# Editing a minibinder against a transposase IS200-like protein

The target is a transposase IS200-like domain-containing protein from Planctomycetota.

Target sequence: MNTRRVFDDRLYAHFVTFSVANRRRLLVHDHPQRILLGVLADRLEKCQSKCVGFVVMPDHVHAVLWFPQPGQLSAFMHEWKRQSSLRIRKWYRENTAEYGQTFEDNGRLWLPKFYSFEIHSRDKLEEKLDYMHLNPVRSGFVNRATEWRWSSARWYEGGRSVGVPIEWVECS

Starting binder: MTKVEKLEKIEMKLFDAVQELSKLIHSPKTSKKDKKELKKIRKKYRKLLQDVQVLIGLRSKKDNIN

Modelled complex:
Amino acid sequence: MNTRRVFDDRLYAHFVTFSVANRRRLLVHDHPQRILLGVLADRLEKCQSKCVGFVVMPDHVHAVLWFPQPGQLSAFMHEWKRQSSLRIRKWYRENTAEYGQTFEDNGRLWLPKFYSFEIHSRDKLEEKLDYMHLNPVRSGFVNRATEWRWSSARWYEGGRSVGVPIEWVECS
Amino acid sequence: MTKVEKLEKIEMKLFDAVQELSKLIHSPKTSKKDKKELKKIRKKYRKLLQDVQVLIGLRSKKDNIN
Repeated sequence: MNTRRVFDDRLYAHFVTFSVANRRRLLVHDHPQRILLGVLADRLEKCQSKCVGFVVMPDHVHAVLWFPQPGQLSAFMHEWKRQSSLRIRKWYRENTAEYGQTFEDNGRLWLPKFYSFEIHSRDKLEEKLDYMHLNPVRSGFVNRATEWRWSSARWYEGGRSVGVPIEWVECS
Repeated sequence: MTKVEKLEKIEMKLFDAVQELSKLIHSPKTSKKDKKELKKIRKKYRKLLQDVQVLIGLRSKKDNIN
């Protein structure tokens, strides 16, 4: 039994990852990326939650999220994925000729689950942020993390927002 | 299989090639001279990848990365 979880009341940030089904590169076009992040920003406001960082990769998403009440993560992720799936699939069907025809009415955009890792220390939080921000460099798309448009790296290095409010949380 | 489905398979192969080239470039076993040449090759693959992505509707040309 993990004794740490039994006696810990603190509200920790969560590193999450979720992926596009069949590894499709559906998060390359600016419009799907804006839809995804617009839904995130709306959910953060409505749930009084914080985003410590994020990166949008061509076929998956990483984010670090914090919630003011325990147990909010799963419902938050469900709604973010549900709303973004509906709107992104609609956008493809309406705005991409033959490619849009590959989307079935009741198909899924995302794989049904997400991965999460509870962050218990500042060192781990910084490690996860570095992992996220450097992912586009490791993947060969850009030479520097701040060259990736849809990444919190731009906020941390230059104070530029990408439409999602970025807020640091203390992991005490 | 439709034309767009065939092109999407080609796009996936190009995407995988960029990823594999990146693994080689970041490997400590790869010489500095080889890294320089591999980066040139990867740049060509990225261009092809982006061209195919534009062709099938996954990317707008204005969003291309150098």

Every structure and change in binding described here is a computed prediction, not a measurement.

## Mutant 1

Q: The starting binder is the first template. Its R42, in helix 2, rests against target G140, and its loop residue D63 lies near the like-charged target D30. How do R to I at position 42 and D to P at position 63 affect complex formation?

A: Complex formation is predicted to be strongly disfavoured, and the template stays. No reliable binding pose emerges. Losing arginine's reach or stiffening the loop may outweigh any relief of charge repulsion.

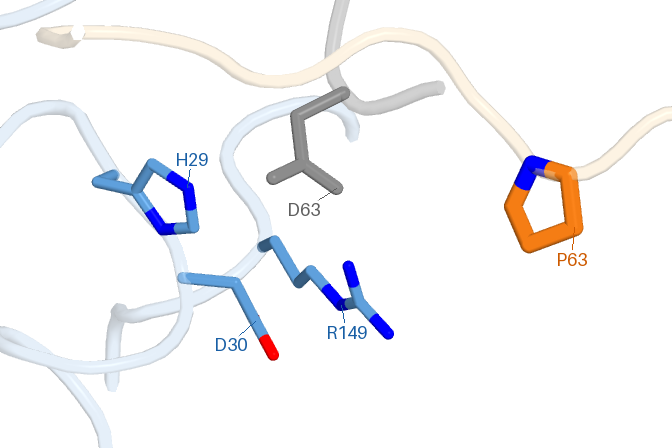
D to P at position 63, overlaid on the template's pose, with the old side chain gray, the new orange, and target H29, D30 and R149 blue. Only one of the repeated predictions is pictured each time, with dashes for its possible hydrogen bonds; only those that persist from model to model count as bonds in the text.

## Mutant 2

Q: The edits are Q to T at position 19, R to W at position 42 and G to T at position 57. Q19, in helix 1, contacts target S139, R42 meets target G140, and loop residue G57 grazes target H29, Y92 and T96. Is stronger binding predicted?

A: No, predicted binding is far weaker, and the mutant cannot be placed with confidence. A second setback involving R42 suggests that it matters, though neither mutant isolates it.

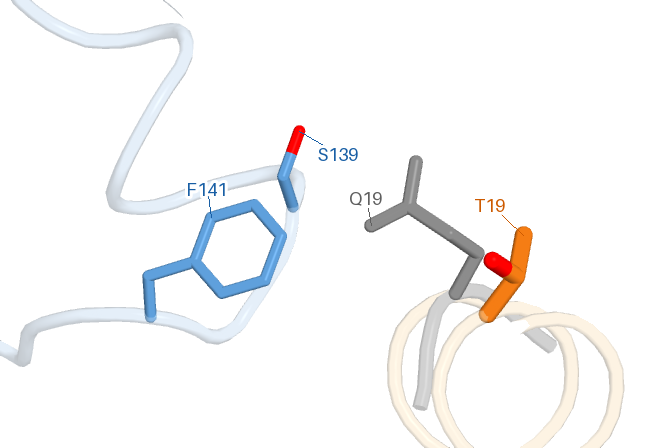
Q to T at position 19, overlaid on the template's pose near target S139 and F141.

## Mutant 3

Q: Binder M12, in helix 1, lies against target R25. Binder R46, in helix 2, contacts target F141 and hydrogen-bonds to the G140 backbone. With M to I at position 12 and R to H at position 46, does the mutant bind more tightly than the template?

A: No, it is predicted to bind much less tightly. Without a dependable pose, the contacts cannot show which edit is responsible.

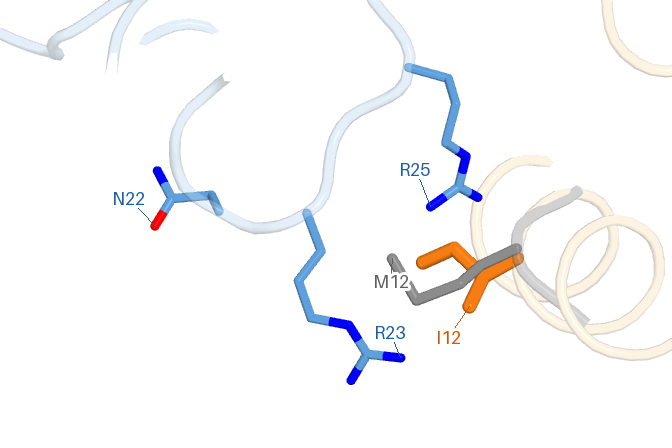
M to I at position 12, with target N22, R23 and R25.

## Mutant 4

Q: Early in helix 1, binder V4 touches target E98 and Y99. Binder E8 forms a salt bridge with target R24 and touches and hydrogen-bonds to Y99. What do V to G at position 4 and E to K at position 8 do to complex formation?

A: They are predicted to leave it about unaffected, so the template is kept. Neither new residue holds a steady contact, and the binder sits differently, which may compensate for the lost interactions.

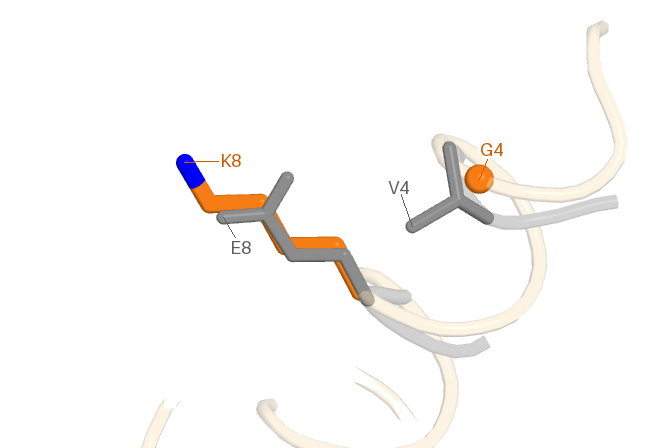
E to K at position 8 and V to G at position 4, with the old binder overlaid on the new pose and no target residue close enough to draw.

## Mutant 5

Q: Helix 1 receives V to I at position 4, M to K at position 12 and F to W at position 15. V4 contacts target E98 and Y99, M12 target R25, and F15 target R25, P58 and F141. Is the mutant predicted to bind more strongly?

A: No, it is predicted to bind far more weakly. I4 keeps only target E98, K12 just brushes target R25, and W15 adds target D59. Binder Q19 loses target S139, and binder S22 its hydrogen bond to G140. Repulsion between lysine and the target's arginines is a plausible cause, though it is not isolated.

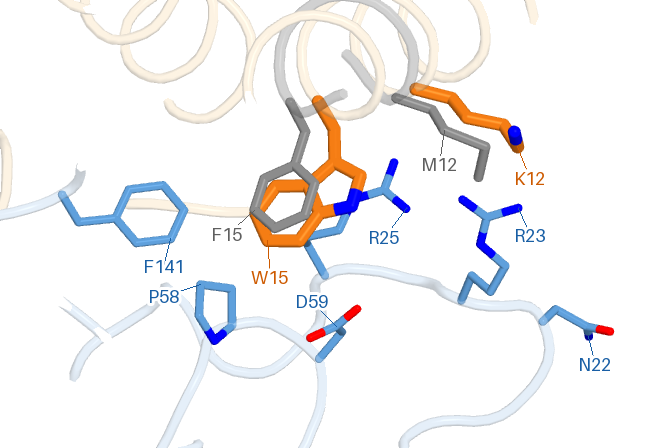
F to W at position 15 and M to K at position 12, with target R23, R25, P58, D59 and F141.

## Mutant 6

Q: Binder M12 and F15 both lean on target R25, and F15 also meets target P58 and F141. Do M to E at position 12 and F to E at position 15 tighten binding?

A: No, modelled binding is much looser, with no trustworthy pose. Acids might seem suited to R25, but glutamate probably cannot replace an aromatic ring against proline and phenylalanine.

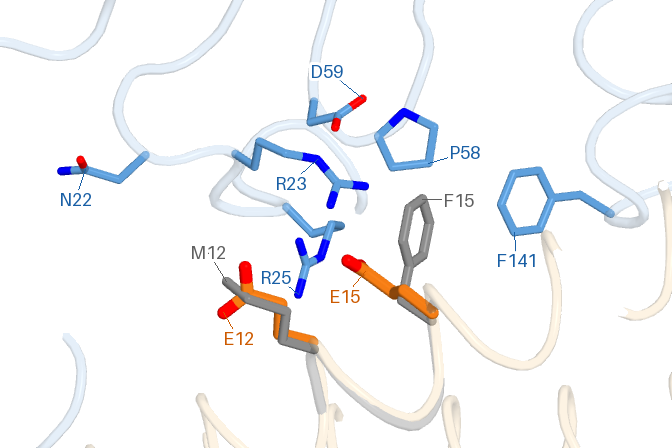
F to E at position 15 and M to E at position 12, overlaid on the template's pose near target R25, P58 and F141.

## Mutant 7

Q: The edits are E to R at position 11, Q to M at position 53 and L to V at position 58. E11, in helix 1, salt-bridges to target R25, and Q53, in helix 2, touches target V28. Loop residue L58 nestles against target L26, Y92 and Y99, and its backbone hydrogen-bonds to that of H29. What happens to complex formation?

A: It is predicted to be heavily disfavoured, and the pose is uncertain. Arginine likely turns an attraction into repulsion, while valine may be too short for the hydrophobic patch.

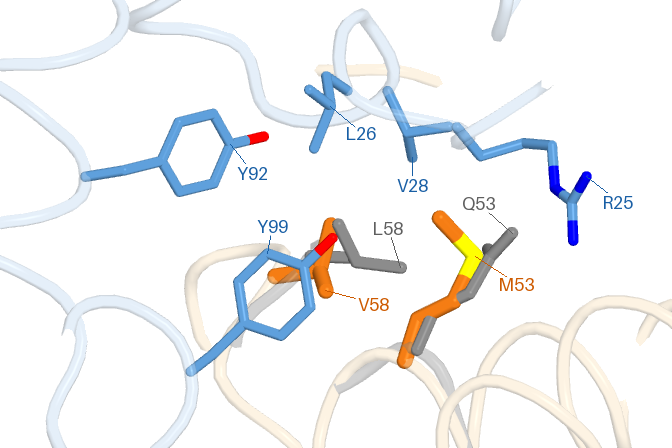
L to V at position 58 and Q to M at position 53, overlaid on the template's pose near target L26, V28, Y92 and Y99.

## Mutant 8

Q: Binder E11 pairs with target R25, F15 covers target R25, P58 and F141, and loop residue S60 touches target H29. Is stronger binding predicted with E to D at position 11, F to L at position 15 and S to L at position 60?

A: No, far weaker binding is expected, and no convincing pose is found. Shortening two side chains around target R25 may loosen the hold there, though the loop edit could also contribute.

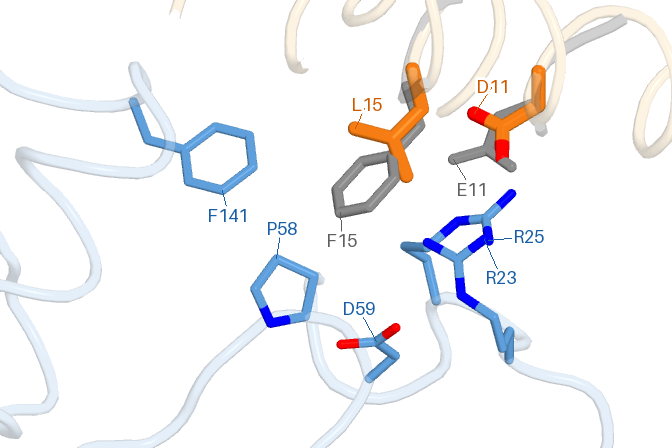
F to L at position 15 and E to D at position 11, overlaid on the template's pose near target R25, P58 and F141.

## Mutant 9

Q: Helix 1 takes E to Q at position 8, V to I at position 18 and Q to H at position 19. E8 engages target R24 and Y99, V18 skims target S139, G140 and F141, and Q19 contacts target S139. Does the mutant bind more tightly?

A: No, it is computed to bind far less tightly, with its placement unresolved. Bulkier side chains might crowd the target near S139, but the cause is unclear.

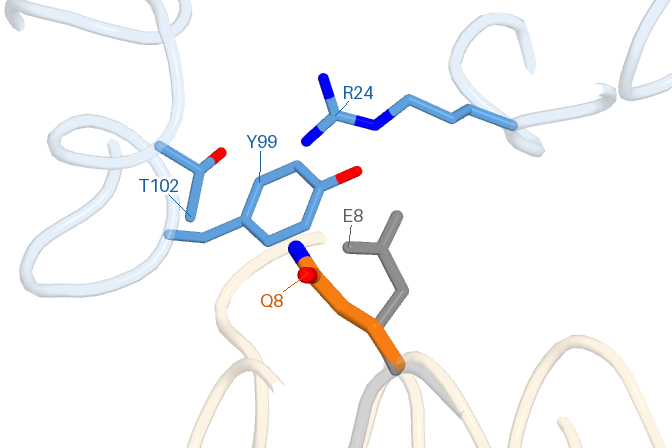
E to Q at position 8, overlaid on the template's pose near target R24, Y99 and T102.

## Mutant 10

Q: Binder S22, in helix 1, hydrogen-bonds to the backbone of target S139 and G140. Binder G57 grazes target H29, Y92 and T96, and binder D63 sits near target D30. How do S to Y at position 22, G to T at position 57 and D to R at position 63 affect complex formation?

A: It is predicted to be strongly disfavoured, leaving no reliable pose. Tyrosine may not fit where serine approaches the target backbone, and replacing glycine may restrict the loop.

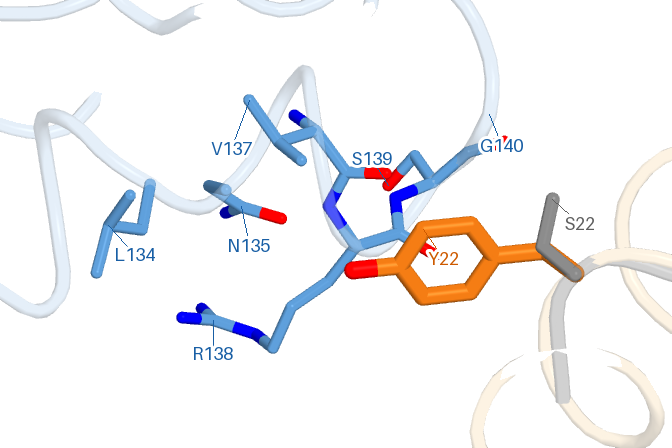
S to Y at position 22, overlaid on the template's pose near target V137, R138, S139 and G140.

## Mutant 11

Q: The edits are E to Q at position 8, M to K at position 12 and S to H at position 22. E8 engages target R24 and Y99, M12 target R25, and S22 target S139 and G140. Is this mutant predicted to bind more strongly?

A: No, predicted binding is much weaker. Q8 contacts target Y99 and T102, K12 hardly reaches target R25, and H22 lies along target R138 to G140, hydrogen-bonding to the R138 backbone. Binder F15, D16 and Q19 lose target P58, R23 and S139, respectively. As in mutant 5, lysine near the arginines may unsettle helix 1.

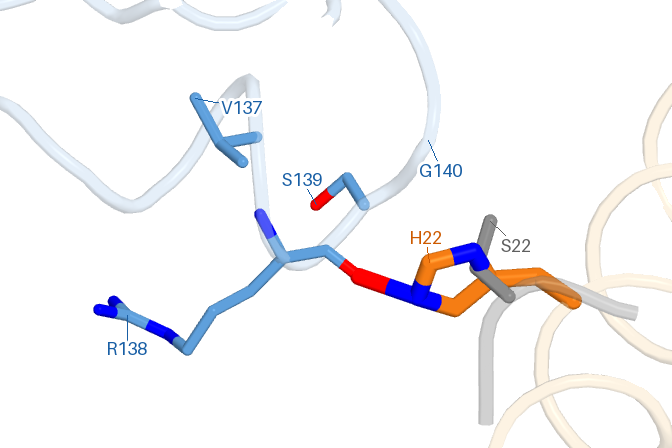
S to H at position 22, with target V137, R138, S139 and G140.

## Mutant 12

Q: Binder E8 bonds to target R24 and Y99, while binder L58 sits against target L26, Y92 and Y99. Do E to Q at position 8 and L to F at position 58 give tighter binding?

A: No, modelled binding is far looser, and the pose is in doubt. The patch may prefer leucine's shape to phenylalanine or valine, although every mutant with Q8 has also fared badly.

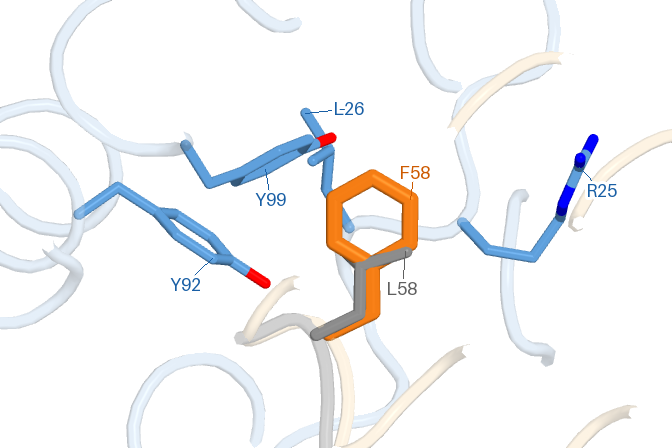
L to F at position 58, overlaid on the template's pose near target R25, L26, Y92 and Y99.

## Mutant 13

Q: In helix 2, binder R46 contacts target F141 and hydrogen-bonds to the G140 backbone, while binder I56 brushes target Y99. What do R to A at position 46 and I to M at position 56 do to complex formation?

A: Complex formation is predicted to be favoured, and this mutant becomes the template. M56 settles against target Y99, while A46 only grazes target G140. Binder R42 gains a hydrogen bond to the target R138 backbone, and binder L58 and D63 gain contact with target V28 and D30. Binder E8, M12 and Q19 no longer rest against target Y99, R25 and S139, respectively. Flexible methionine may reach the tyrosine better, or alanine may let the helix reseat; the two effects cannot be separated.

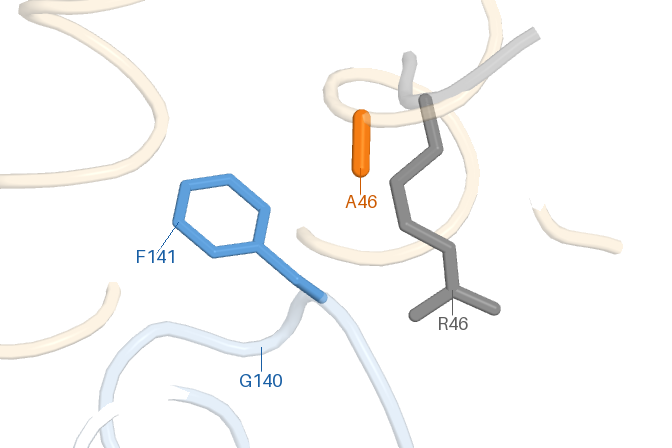
R to A at position 46, with target G140 and F141.

## Mutant 14

Q: In the new template, R42 hydrogen-bonds to the target R138 backbone and touches S139 and G140. Binder D63 contacts target D30 and hydrogen-bonds to its backbone, with their like charges close. Is stronger binding now predicted for R to A at position 42 and D to P at position 63?

A: No, far weaker binding is predicted, without a dependable pose. Neither new side chain can form those hydrogen bonds, which may explain the loss.

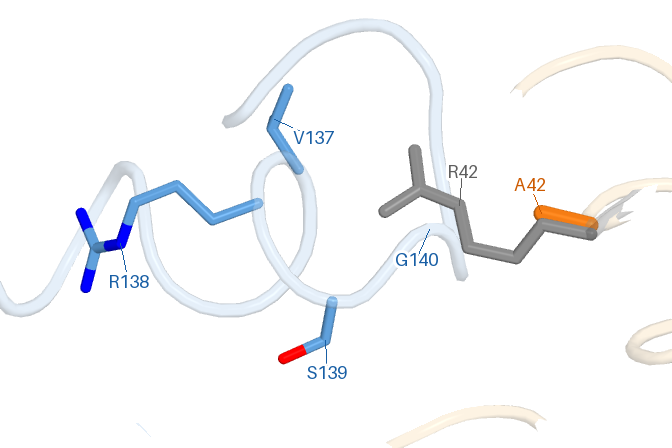
R to A at position 42, overlaid on the template's pose near target V137, R138, S139 and G140.

## Mutant 15

Q: The edits are V to T at position 4, E to M at position 8 and F to W at position 15. V4 touches target E98 and Y99, E8 bonds to target R24 and Y99, and F15 meets target R25 and P58. Does the mutant bind more tightly than the template?

A: Yes, it is predicted to bind more tightly, and it becomes the template. T4 keeps both contacts and hydrogen-bonds to target E98, M8 lies against target Y99 and T102, and W15 spans target R25, P58, D59 and F141. Binder M12 gains target R23, while binder R42 and I65 lose target G140 and V142. Broader packing and the new hydrogen bond may outweigh the lost salt bridge. Mutant 5 also carries W15, so its companion edits seem to matter.

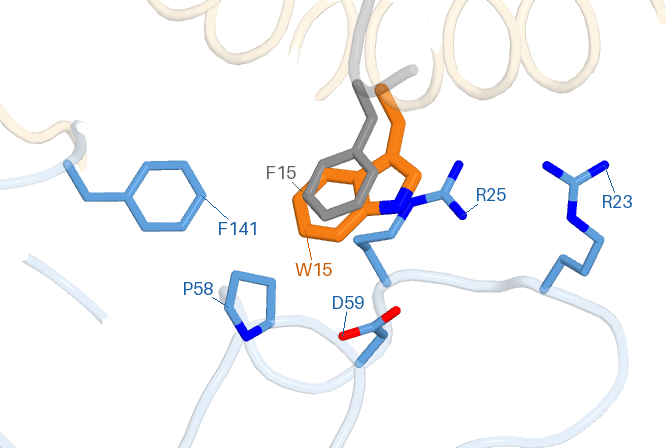
F to W at position 15, with target R23, R25, P58, D59 and F141.

## Mutant 16

Q: Binder W15 covers target R25, P58, D59 and F141, its neighbour D16 salt-bridges to target R23, and binder R42 bonds to the target R138 backbone. How do W to F at position 15, D to I at position 16 and R to K at position 42 affect complex formation?

A: It is predicted to be sharply disfavoured, with no credible pose. Earlier templates tolerate F15, so suspicion falls more on removing the salt bridge or arginine's hydrogen-bonding geometry.

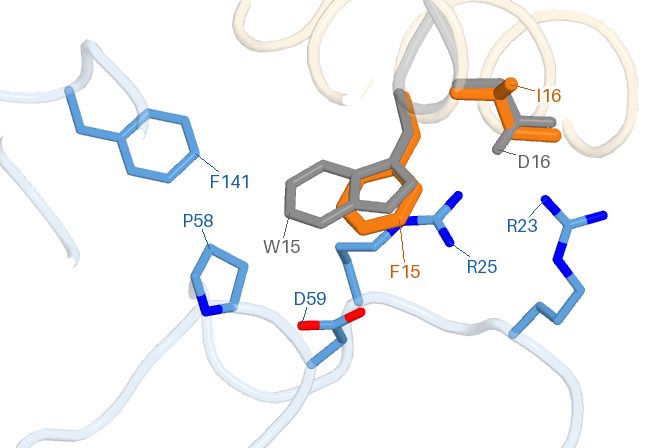
W to F at position 15 and D to I at position 16, overlaid on the template's pose near target R23, R25, P58 and F141.

## Mutant 17

Q: The edits are T to K at position 4, M to Y at position 8 and Q to V at position 53. T4 engages target E98 and Y99, M8 contacts target Y99 and T102, and Q53 skims target R25 and V28. Is stronger binding predicted?

A: No, expected binding is far weaker, and the template stays. The pose is uncertain, but the larger lysine and rigid tyrosine may fit poorly around target Y99.

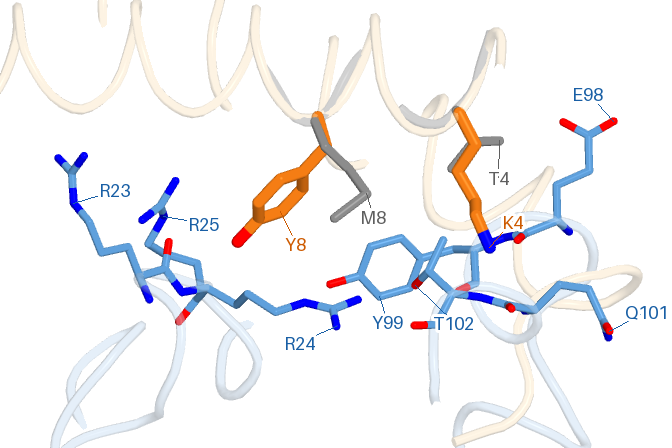
M to Y at position 8 and T to K at position 4, overlaid on the template's pose near target R24, E98, Y99 and T102.

## What the predictions favour

The best design is mutant 15, which also carries both edits of mutant 13 and is predicted to bind far better than the starting binder, with a confidently modelled interface.

Final sequence: MTKTEKLMKIEMKLWDAVQELSKLIHSPKTSKKDKKELKKIRKKYAKLLQDVQVLMGLRSKKDNIN

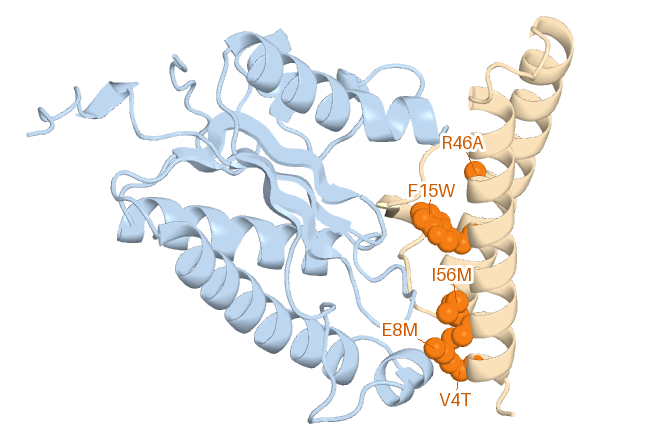
The final complex, with the target pale blue, the binder pale orange and side chains that differ from the start as orange spheres.

Because every mutant combines edits, preferences at single positions are inferences. Around target Y99, the predictions favour flexible nonpolar side chains, namely binder M8, M56 and L58, with a small polar T4 bonding to target E98. Over target R25, P58 and F141, they favour a large aromatic at position 15, flanked by acidic E11 and D16 to pair with target R25 and R23, and by methionine at position 12.

The target R138 backbone takes hydrogen bonds from binder H26 and R42, while alanine suffices at position 46. In the binder's tail, R59, S60 and D63 lie along target V28 to D30, and nonpolar I65 meets target F141 and W148.

The predictions argue against positive charge at binder positions 11 and 12, a nonaromatic residue at 15, bulky rings at 22, and replacing R42, G57, L58 or D63.